# Side-chain changes in a minibinder against a bacterial HEPN domain-containing protein

The target was a bacterial HEPN domain-containing protein, possibly a single domain of it. The site was a largely helical surface with adjoining loops, where hydrophobic side chains lay among basic and acidic ones.

Target sequence: MTKRFKDWIRQAESDLEHAGKSAKMRDFNWSCFASQQAAEKALKALYDYLGGEGWGHTIIKLLKDLPPEKVKVSEDLPGKAVYLDKLYILTRYPNGFDSGASIDFYTEREAEEAIKNAQDILSFVKAQIHQ

Starting minibinder (82 residues): MSLSAGGSALLREFLAEVGKPLSEMSYEELIDLAILVDDRVEEYMDRAMEAGDPEAMRSIVAQAASAFDLIADYLERREEEQ

Backbone model:
């Protein structure tokens, strides 16, 4: 077993802290991005803990591909994952678009929901590791 | 162009492949649909970027965001029914 999962957890916690700080500064796009990054790193920690490797940025894929014989995924998590994947899609591709209303960013409400959803995924991962 | 489930070409394509509306999909089917959308978005975006077509890129992102938003809403509804 490697020790990289603890480093992934620390990075996920740091990203979630940055997401909270960004939301307080009213930088809601950065907050949403950091929230997605926190969830991604949390799930990669769980993969590493289980002796595997998580690939990519898509939270729902990372969650779905967890080995069902080792991990029971809470039924409330897939919707939270898809929500974070929605928020990430605008940041995954270069900003070649001119949609001022949609680019005027995610709202405070969306950033708060992103943070909550990422926190729920991180808490789930920590519970799996600490069991 | 509509960003609703009825207006998203990506989502309409996938619903046609599945052969049922979102309202009839199970929890597991909704998850599988989200994964399918993500895979197709990646494929279509790669093609649009190679072609240097920013309007296509913009359309793909908007359609994908609308699809994910609806799928997430249906997943939340299923969870609340528990």
């Amino acid at each position: 077993m490697t020790k990289r999962f603890k480093d992934w957890i620390r990075q996920a916690e740091s990203d979630l802290e940055h997401a909270g700080k960004s939301a307080k500064m009213r930088d809601f796009n950065w907050s949403c991005f950091a929230s997605q990054q926190a969830a991604e790193k949390a799930l990669k920690a769980l993969y590493d803990y289980l002796g595997g490797e998580g690939w990519g940025h898509t939270i729902i894929k990372l969650l779905k591909d967890l080995p069902p014989e080792k991990v029971k995924v809470s039924e409330d998590l897939p919707g939270k994952a898809v929500y974070l994947d929605k928020l990430y899609i605008l940041t995954r591709y270069p900003n070649g678009f001119d949609s001022g209303a949609s680019i005027d960013f995610y709202t405070e409400r969306e950033a708060e929901e992103a943070i909550k959803n990422a926190q729920d995924i991180l808490s789930f991962v920590k519970a799996q590791i600490h069991q | 162009m509509s960003l609703s489930a009825g207006g998203s070409a990506l989502l309409r394509e996938f619903l046609a492949e599945v052969g049922k509306p979102l309202s009839e999909m199970s929890y597991e089917e909704l998850i599988d649909l989200a994964i399918l959308v993500d895979d197709r978005v990646e494929e279509y975006m790669d093609r649009a970027m190679e072609a240097g077509d920013p309007e296509a890129m913009r359309s793909i992102v908007a359609q994908a965001a609308s699809a994910f938003d609806l799928i997430a809403d249906y997943l939340e509804r299923r969870e609340e029914e528990q």

All structures, and all gains, losses and ties in binding, were computed rather than measured. Each mutant was made from and compared with the reference, the best design up to that point. Residues belong to the binder unless assigned to the target.

## 1. E42K and A65L

Engineered into the starting design, E42K and A65L loosened predicted binding and were dropped. Leu65 packed against target Lys86, Leu90 and Phe105, where alanine had made little contact. Lys42 exchanged a glancing contact with target Tyr93 for a hydrogen bond to target Thr58. However, Asp38 and Asp39 lost their salt bridges to target Lys61, suggesting that added positive charge disturbed this region.

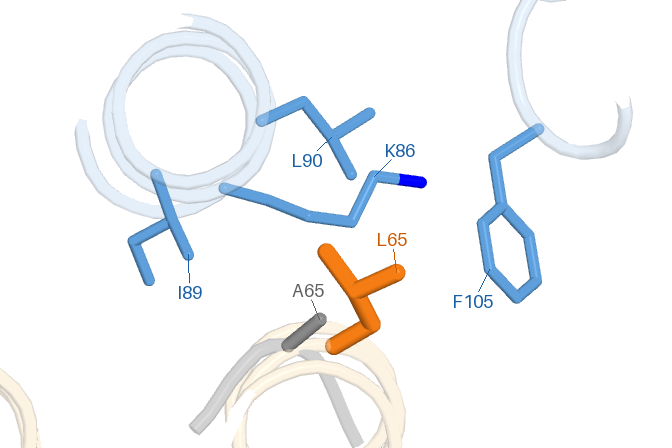
A65L beside target Lys86, Ile89, Leu90 and Phe105, with the old side chain gray, the new one orange and target residues blue. Here and below, any dashes link polar atoms that lie close in one sampled model; the text follows the consensus of the predictions, so the two can differ.

## 2. M45E and A65V

Grafting M45E and A65V onto the reference left its modelled grip about the same, and neither was kept. Glu45 traded methionine's packing against target Tyr93 for a salt bridge to target Arg92. Val65 reached the same target residues as leucine had, so filling this space again brought no net gain.

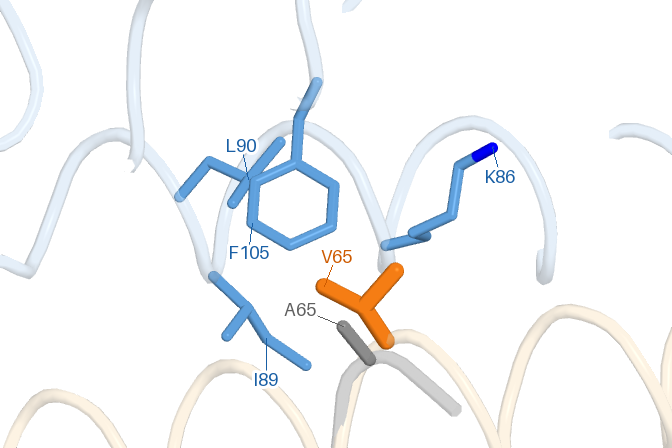
A65V with target Lys86, Ile89, Leu90 and Phe105.

## 3. A64K and I71V

The binder carrying A64K and I71V underperformed the reference in predicted binding and was set aside. Ala64 had grazed target Ile89, whereas Lys64 hydrogen-bonded to the backbone of target Asp85. The shorter Val71 largely withdrew from target Val82, and Asp38 lost its bridge to target Lys61. These losses may have outweighed new polar contacts elsewhere.

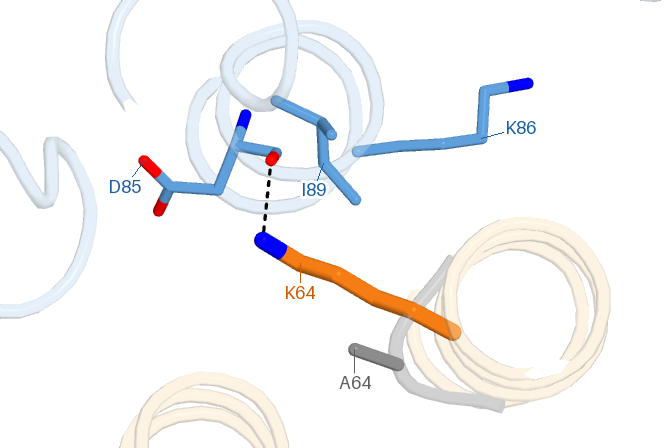
A64K with target Asp85, Lys86 and Ile89.

## 4. V41R and R58M

The computed interaction of the V41R and R58M mutant roughly kept the strength of the reference, which stayed in place. Arg41 rested against target Ile89, which valine had only brushed, while Met58 gave up most of arginine's contact with target Phe97. The two effects may have cancelled.

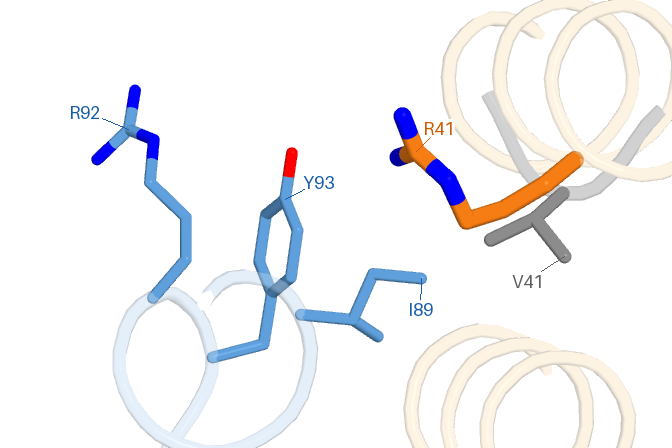
V41R with target Ile89, Arg92 and Tyr93.

## 5. I35M and E42K

For the binder carrying I35M and E42K, predicted association was strongly disfavored, and both changes were discarded. Ile35 had lain against target Ile60, Lys61 and Lys64, but the mutant could not be placed reliably, leaving no contacts to compare. E42K also featured in mutant 1, which cast suspicion on the charge reversal without isolating it.

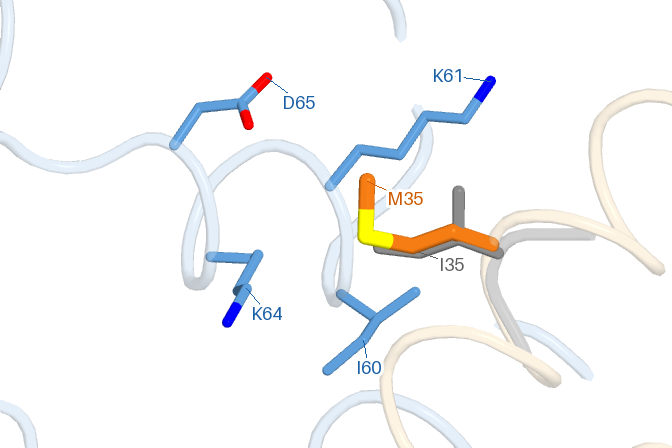
I35M with target Ile60, Lys61, Lys64 and Asp65.

## 6. E42V and D69V

The E42V and D69V changes seemed to hurt predicted binding badly and were dropped. No dependable binding geometry emerged. Asp69 had formed a salt bridge with target Lys86, which valine cannot do, while Glu42 had only skimmed target Tyr93. Removing both acids plausibly weakened attraction to the site's basic residues.

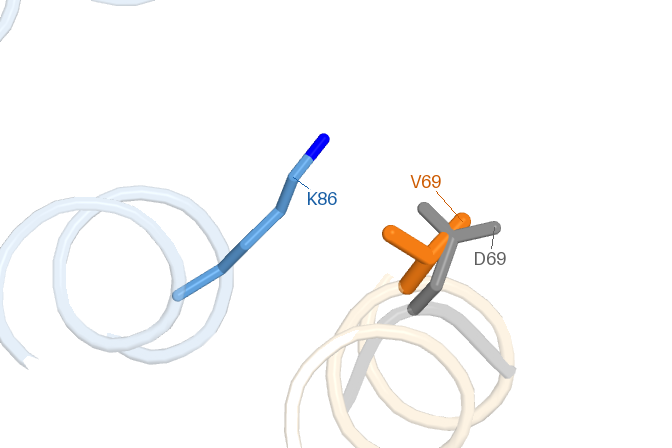
D69V with target Lys86.

## 7. I35V and P54E

Introduced into the reference, I35V and P54E tightened predicted binding, and this mutant became the new reference. Val35 retained isoleucine's contact with target Lys61 but not those with target Ile60 and Lys64. Neither residue at position 54 touched the target consistently, so the contacts did not explain the gain.

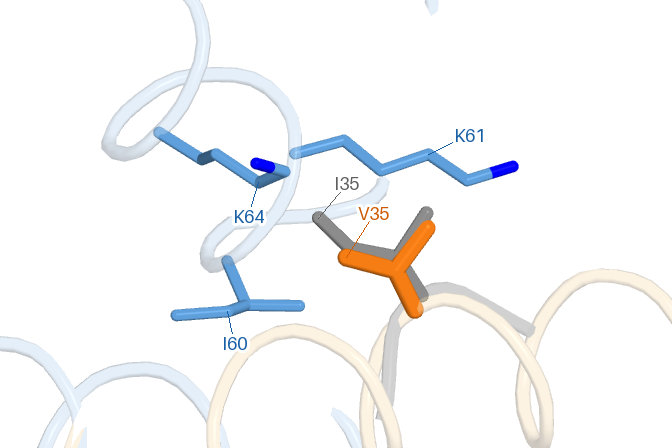
I35V with target Ile60, Lys61 and Lys64.

## 8. L75I and E76N

Adding L75I and E76N to the reference improved its modelled grip, and both were carried forward. Ile75 covered target Pro78 and Gly79 as leucine had, and Asn76 brushed target Gly79, whereas glutamate had made no lasting contact. Val35 also gained contact with target Ile60. Removing a negative charge in the neighborhood of target Glu75 and Asp76 may have helped, although the changes were not separated.

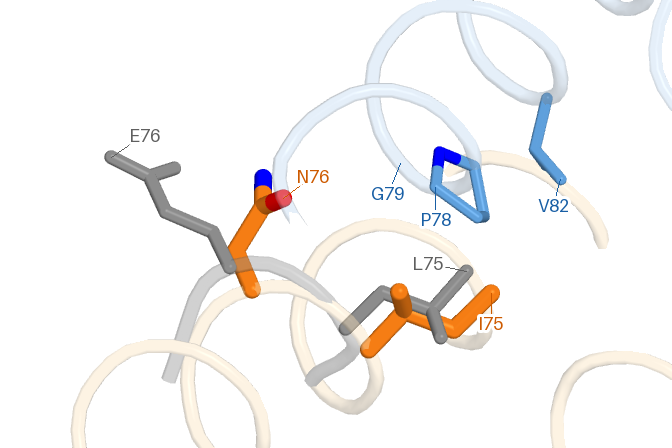
L75I and E76N with target Pro78, Gly79 and Val82.

## 9. D32N and A34L

The binder carrying D32N and A34L fell far short of the reference in predicted binding and was rejected. Asn32 replaced the salt bridge to target Lys64 with a hydrogen bond and packing, and Asp38 lost its bridge to target Lys61. Leu34, like alanine, touched target Val82. Weaker charge pairing, crowding by leucine or both could have been responsible.

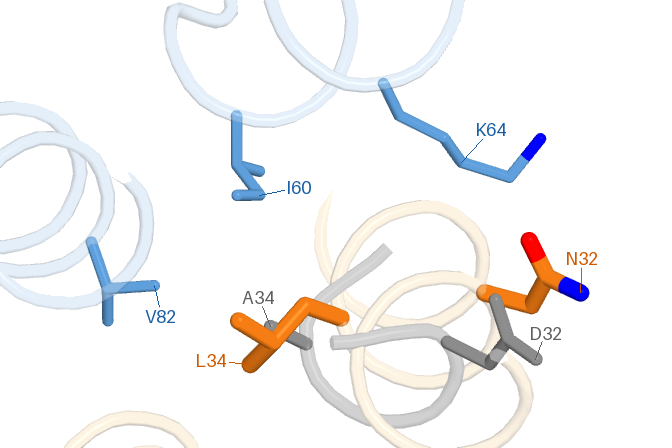
D32N and A34L with target Ile60, Lys64 and Val82.

## 10. D39V and R58I

The computed interaction of the D39V and R58I mutant lost much strength, and the reference stood. Val39 made no lasting contact, and target Lys61 lost its salt bridges to both positions 38 and 39. Arg58 had no stable partner in this reference, and Ile58 merely grazed target Ala101, making the lost charge pairs the likelier cause.

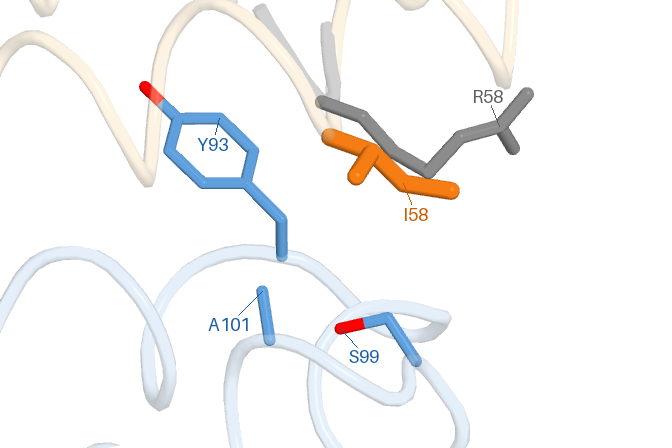
R58I with target Tyr93, Ser99 and Ala101.

## 11. I31K and V41I

With I31K and V41I, predicted association was heavily disfavored, and neither change was kept. The bound arrangement was too uncertain to interpret. Ile31 had nestled among target Ile60, Lys64 and Pro78, whereas Val41 had no persistent contact. A lysine at position 31 would probably bury a positive charge beside another.

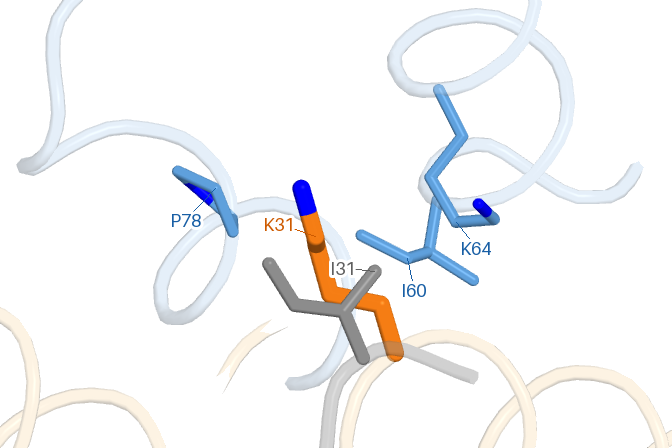
I31K with target Ile60, Lys64 and Pro78.

## 12. E54V and E79D

The E54V and E79D changes appeared to hurt modelled binding and were not retained. Position 54 still lacked a stable contact. Glu79 had lain along target Glu75 and Asp76, while the shorter Asp79 touched only the former and brought its own negative charge close to it, suggesting repulsion.

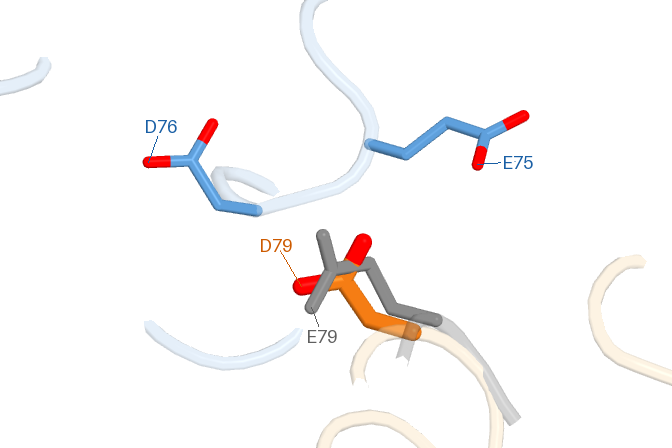
E79D with target Glu75 and Asp76.

## 13. V35S and R58K

Built into the reference, V35S and R58K greatly loosened predicted binding and were discarded. Ser35 kept valine's contact with target Lys61 but lost target Ile60, and position 58 remained unengaged. Valine had also lacked that contact in mutant 7, so serine's polarity was a more plausible explanation than the missing contact alone.

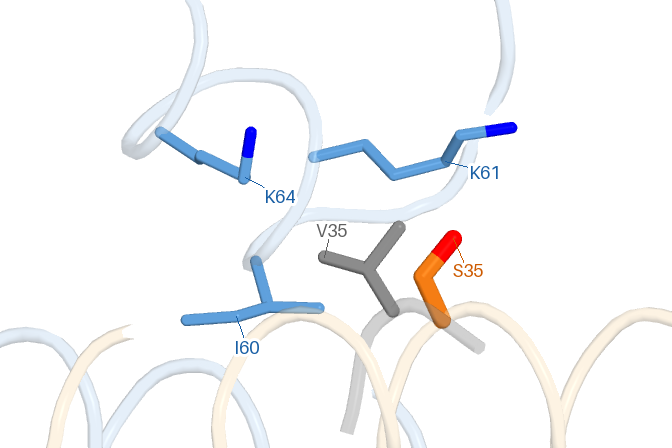
V35S with target Ile60, Lys61 and Lys64.

## 14. D38E and N76M

Grafting D38E and N76M onto the reference sharply loosened its modelled grip, and both were dropped. Glu38 still touched target Thr58 but lost aspartate's hydrogen bond to it and the salt bridges to target Lys61 and Arg92. Met76 extended asparagine's light contact into packing against target Gly79 and Lys80. The longer acid apparently fitted the polar network poorly despite its unchanged charge.

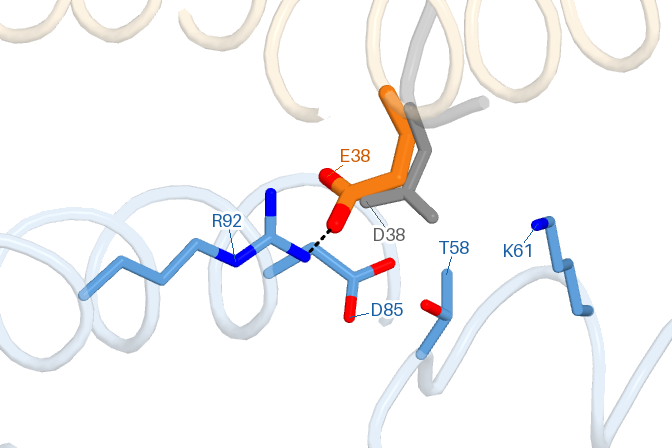
D38E with target Thr58, Lys61, Asp85 and Arg92.

## 15. Y27F and A62L

The binder carrying Y27F and A62L outperformed the reference in predicted binding and replaced it. Phe27 lost tyrosine's hydrogen bond to the backbone of target Glu75 but stayed against that residue and target Pro78. Leu62 reached target Phe105, where alanine had had no partner, and Ile75 gained target Val82. Additional hydrophobic burial probably contributed.

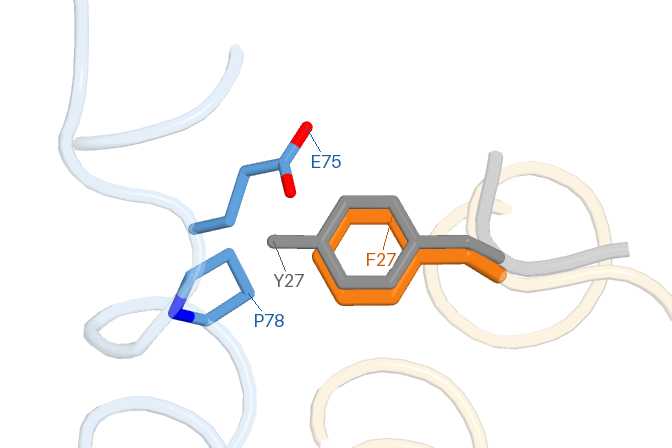
Y27F with target Glu75 and Pro78.

## 16. A65P and A72V

The computed interaction of the A65P and A72V mutant was about as strong as that of the reference, which was retained. Pro65 firmed up alanine's light contacts with target Lys86 and Ile89, and position 72 stayed against target Val82 and Tyr83. Asp38 lost its salt bridges and approached target Asp85, a cost perhaps offset by the new packing and a hydrogen bond from Glu42 to target His57.

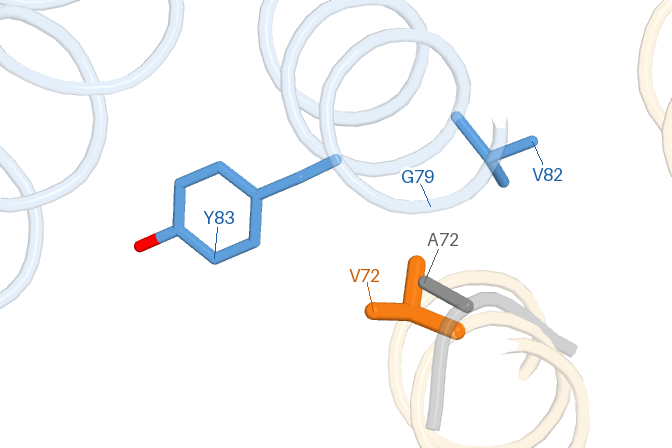
A72V with target Gly79, Val82 and Tyr83.

## 17. R58F and A64L

For the binder carrying R58F and A64L, predicted association was on par with the reference, and neither change was adopted. Phe58, unlike arginine, lay against target Ala101 and Phe105. Leu64 made less contact with target Ile89 than alanine had, so packing seemed to be redistributed without net benefit.

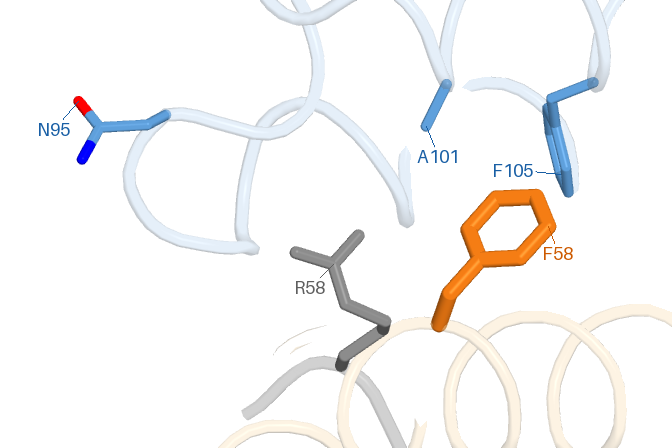
R58F with target Asn95, Ala101 and Phe105.

## 18. A65Q and D69W

The A65Q and D69W changes seemed to hurt predicted binding severely and were rejected. No trustworthy complex was obtained. Ala65 had lightly touched target Lys86 and Ile89, and Asp69 had paired with that lysine. As in mutant 6, removing this salt bridge was a plausible cause, here perhaps compounded by bulk.

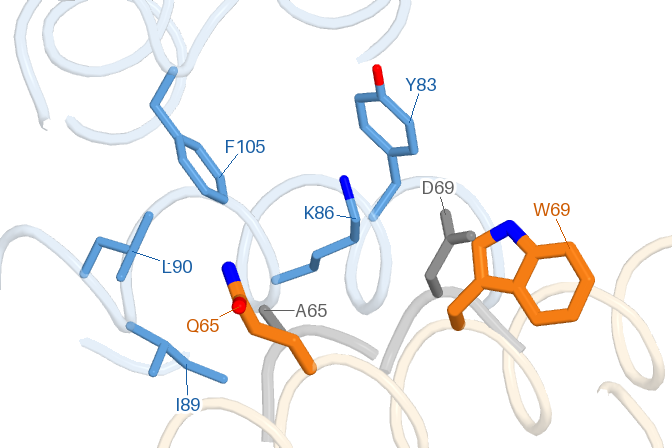
A65Q and D69W with target Tyr83, Lys86, Ile89, Leu90 and Phe105.

## Final design and preferences of the target

Mutant 15 was the best design overall, carrying Y27F, I35V, P54E, A62L, L75I and E76N. It was predicted to bind far better than the starting design, and its interface was modelled with confidence.

Final sequence: MSLSAGGSALLREFLAEVGKPLSEMSFEELIDLAVLVDDRVEEYMDRAMEAGDEEAMRSIVLQAASAFDLIADYINRREEEQ

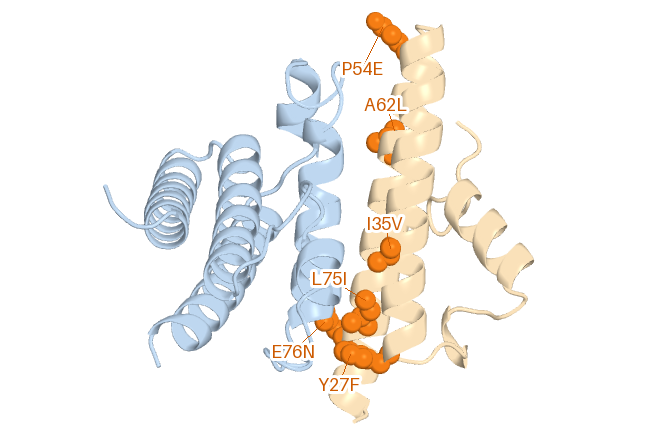
The final complex, with the target pale blue, the binder pale orange and side chains that differ from the start as orange spheres.

The predictions favored acids facing the target's basic residues. On the binder's second helix, Asp32 paired with target Lys64, Asp38 with target Lys61 and Arg92, Asp39 with target Lys61, and Glu42 with target Arg92. On the third helix, Asp69 paired with target Lys86.

They also favored hydrophobic packing alongside these charges: Phe27, Ile31 and Ile75 around target Pro78, a compact Val35 against target Lys61, and Ala34, Phe68 and Ala72 over target Val82. Val61 covered target Ile89 and Leu90, and Leu62 reached target Phe105. The best design also had a neutral residue at position 76 and glutamates at 54 and 79.

Because changes came in pairs, individual preferences remained inferences. Within that limit, the predictions argued against replacing the salt-bridging acids with neutral or basic residues, lengthening Asp38, shortening Glu79, or placing charged or polar side chains at positions 31 and 35. No mutant with a larger residue at position 64 or 65 improved predicted binding, so extra contact alone was not enough.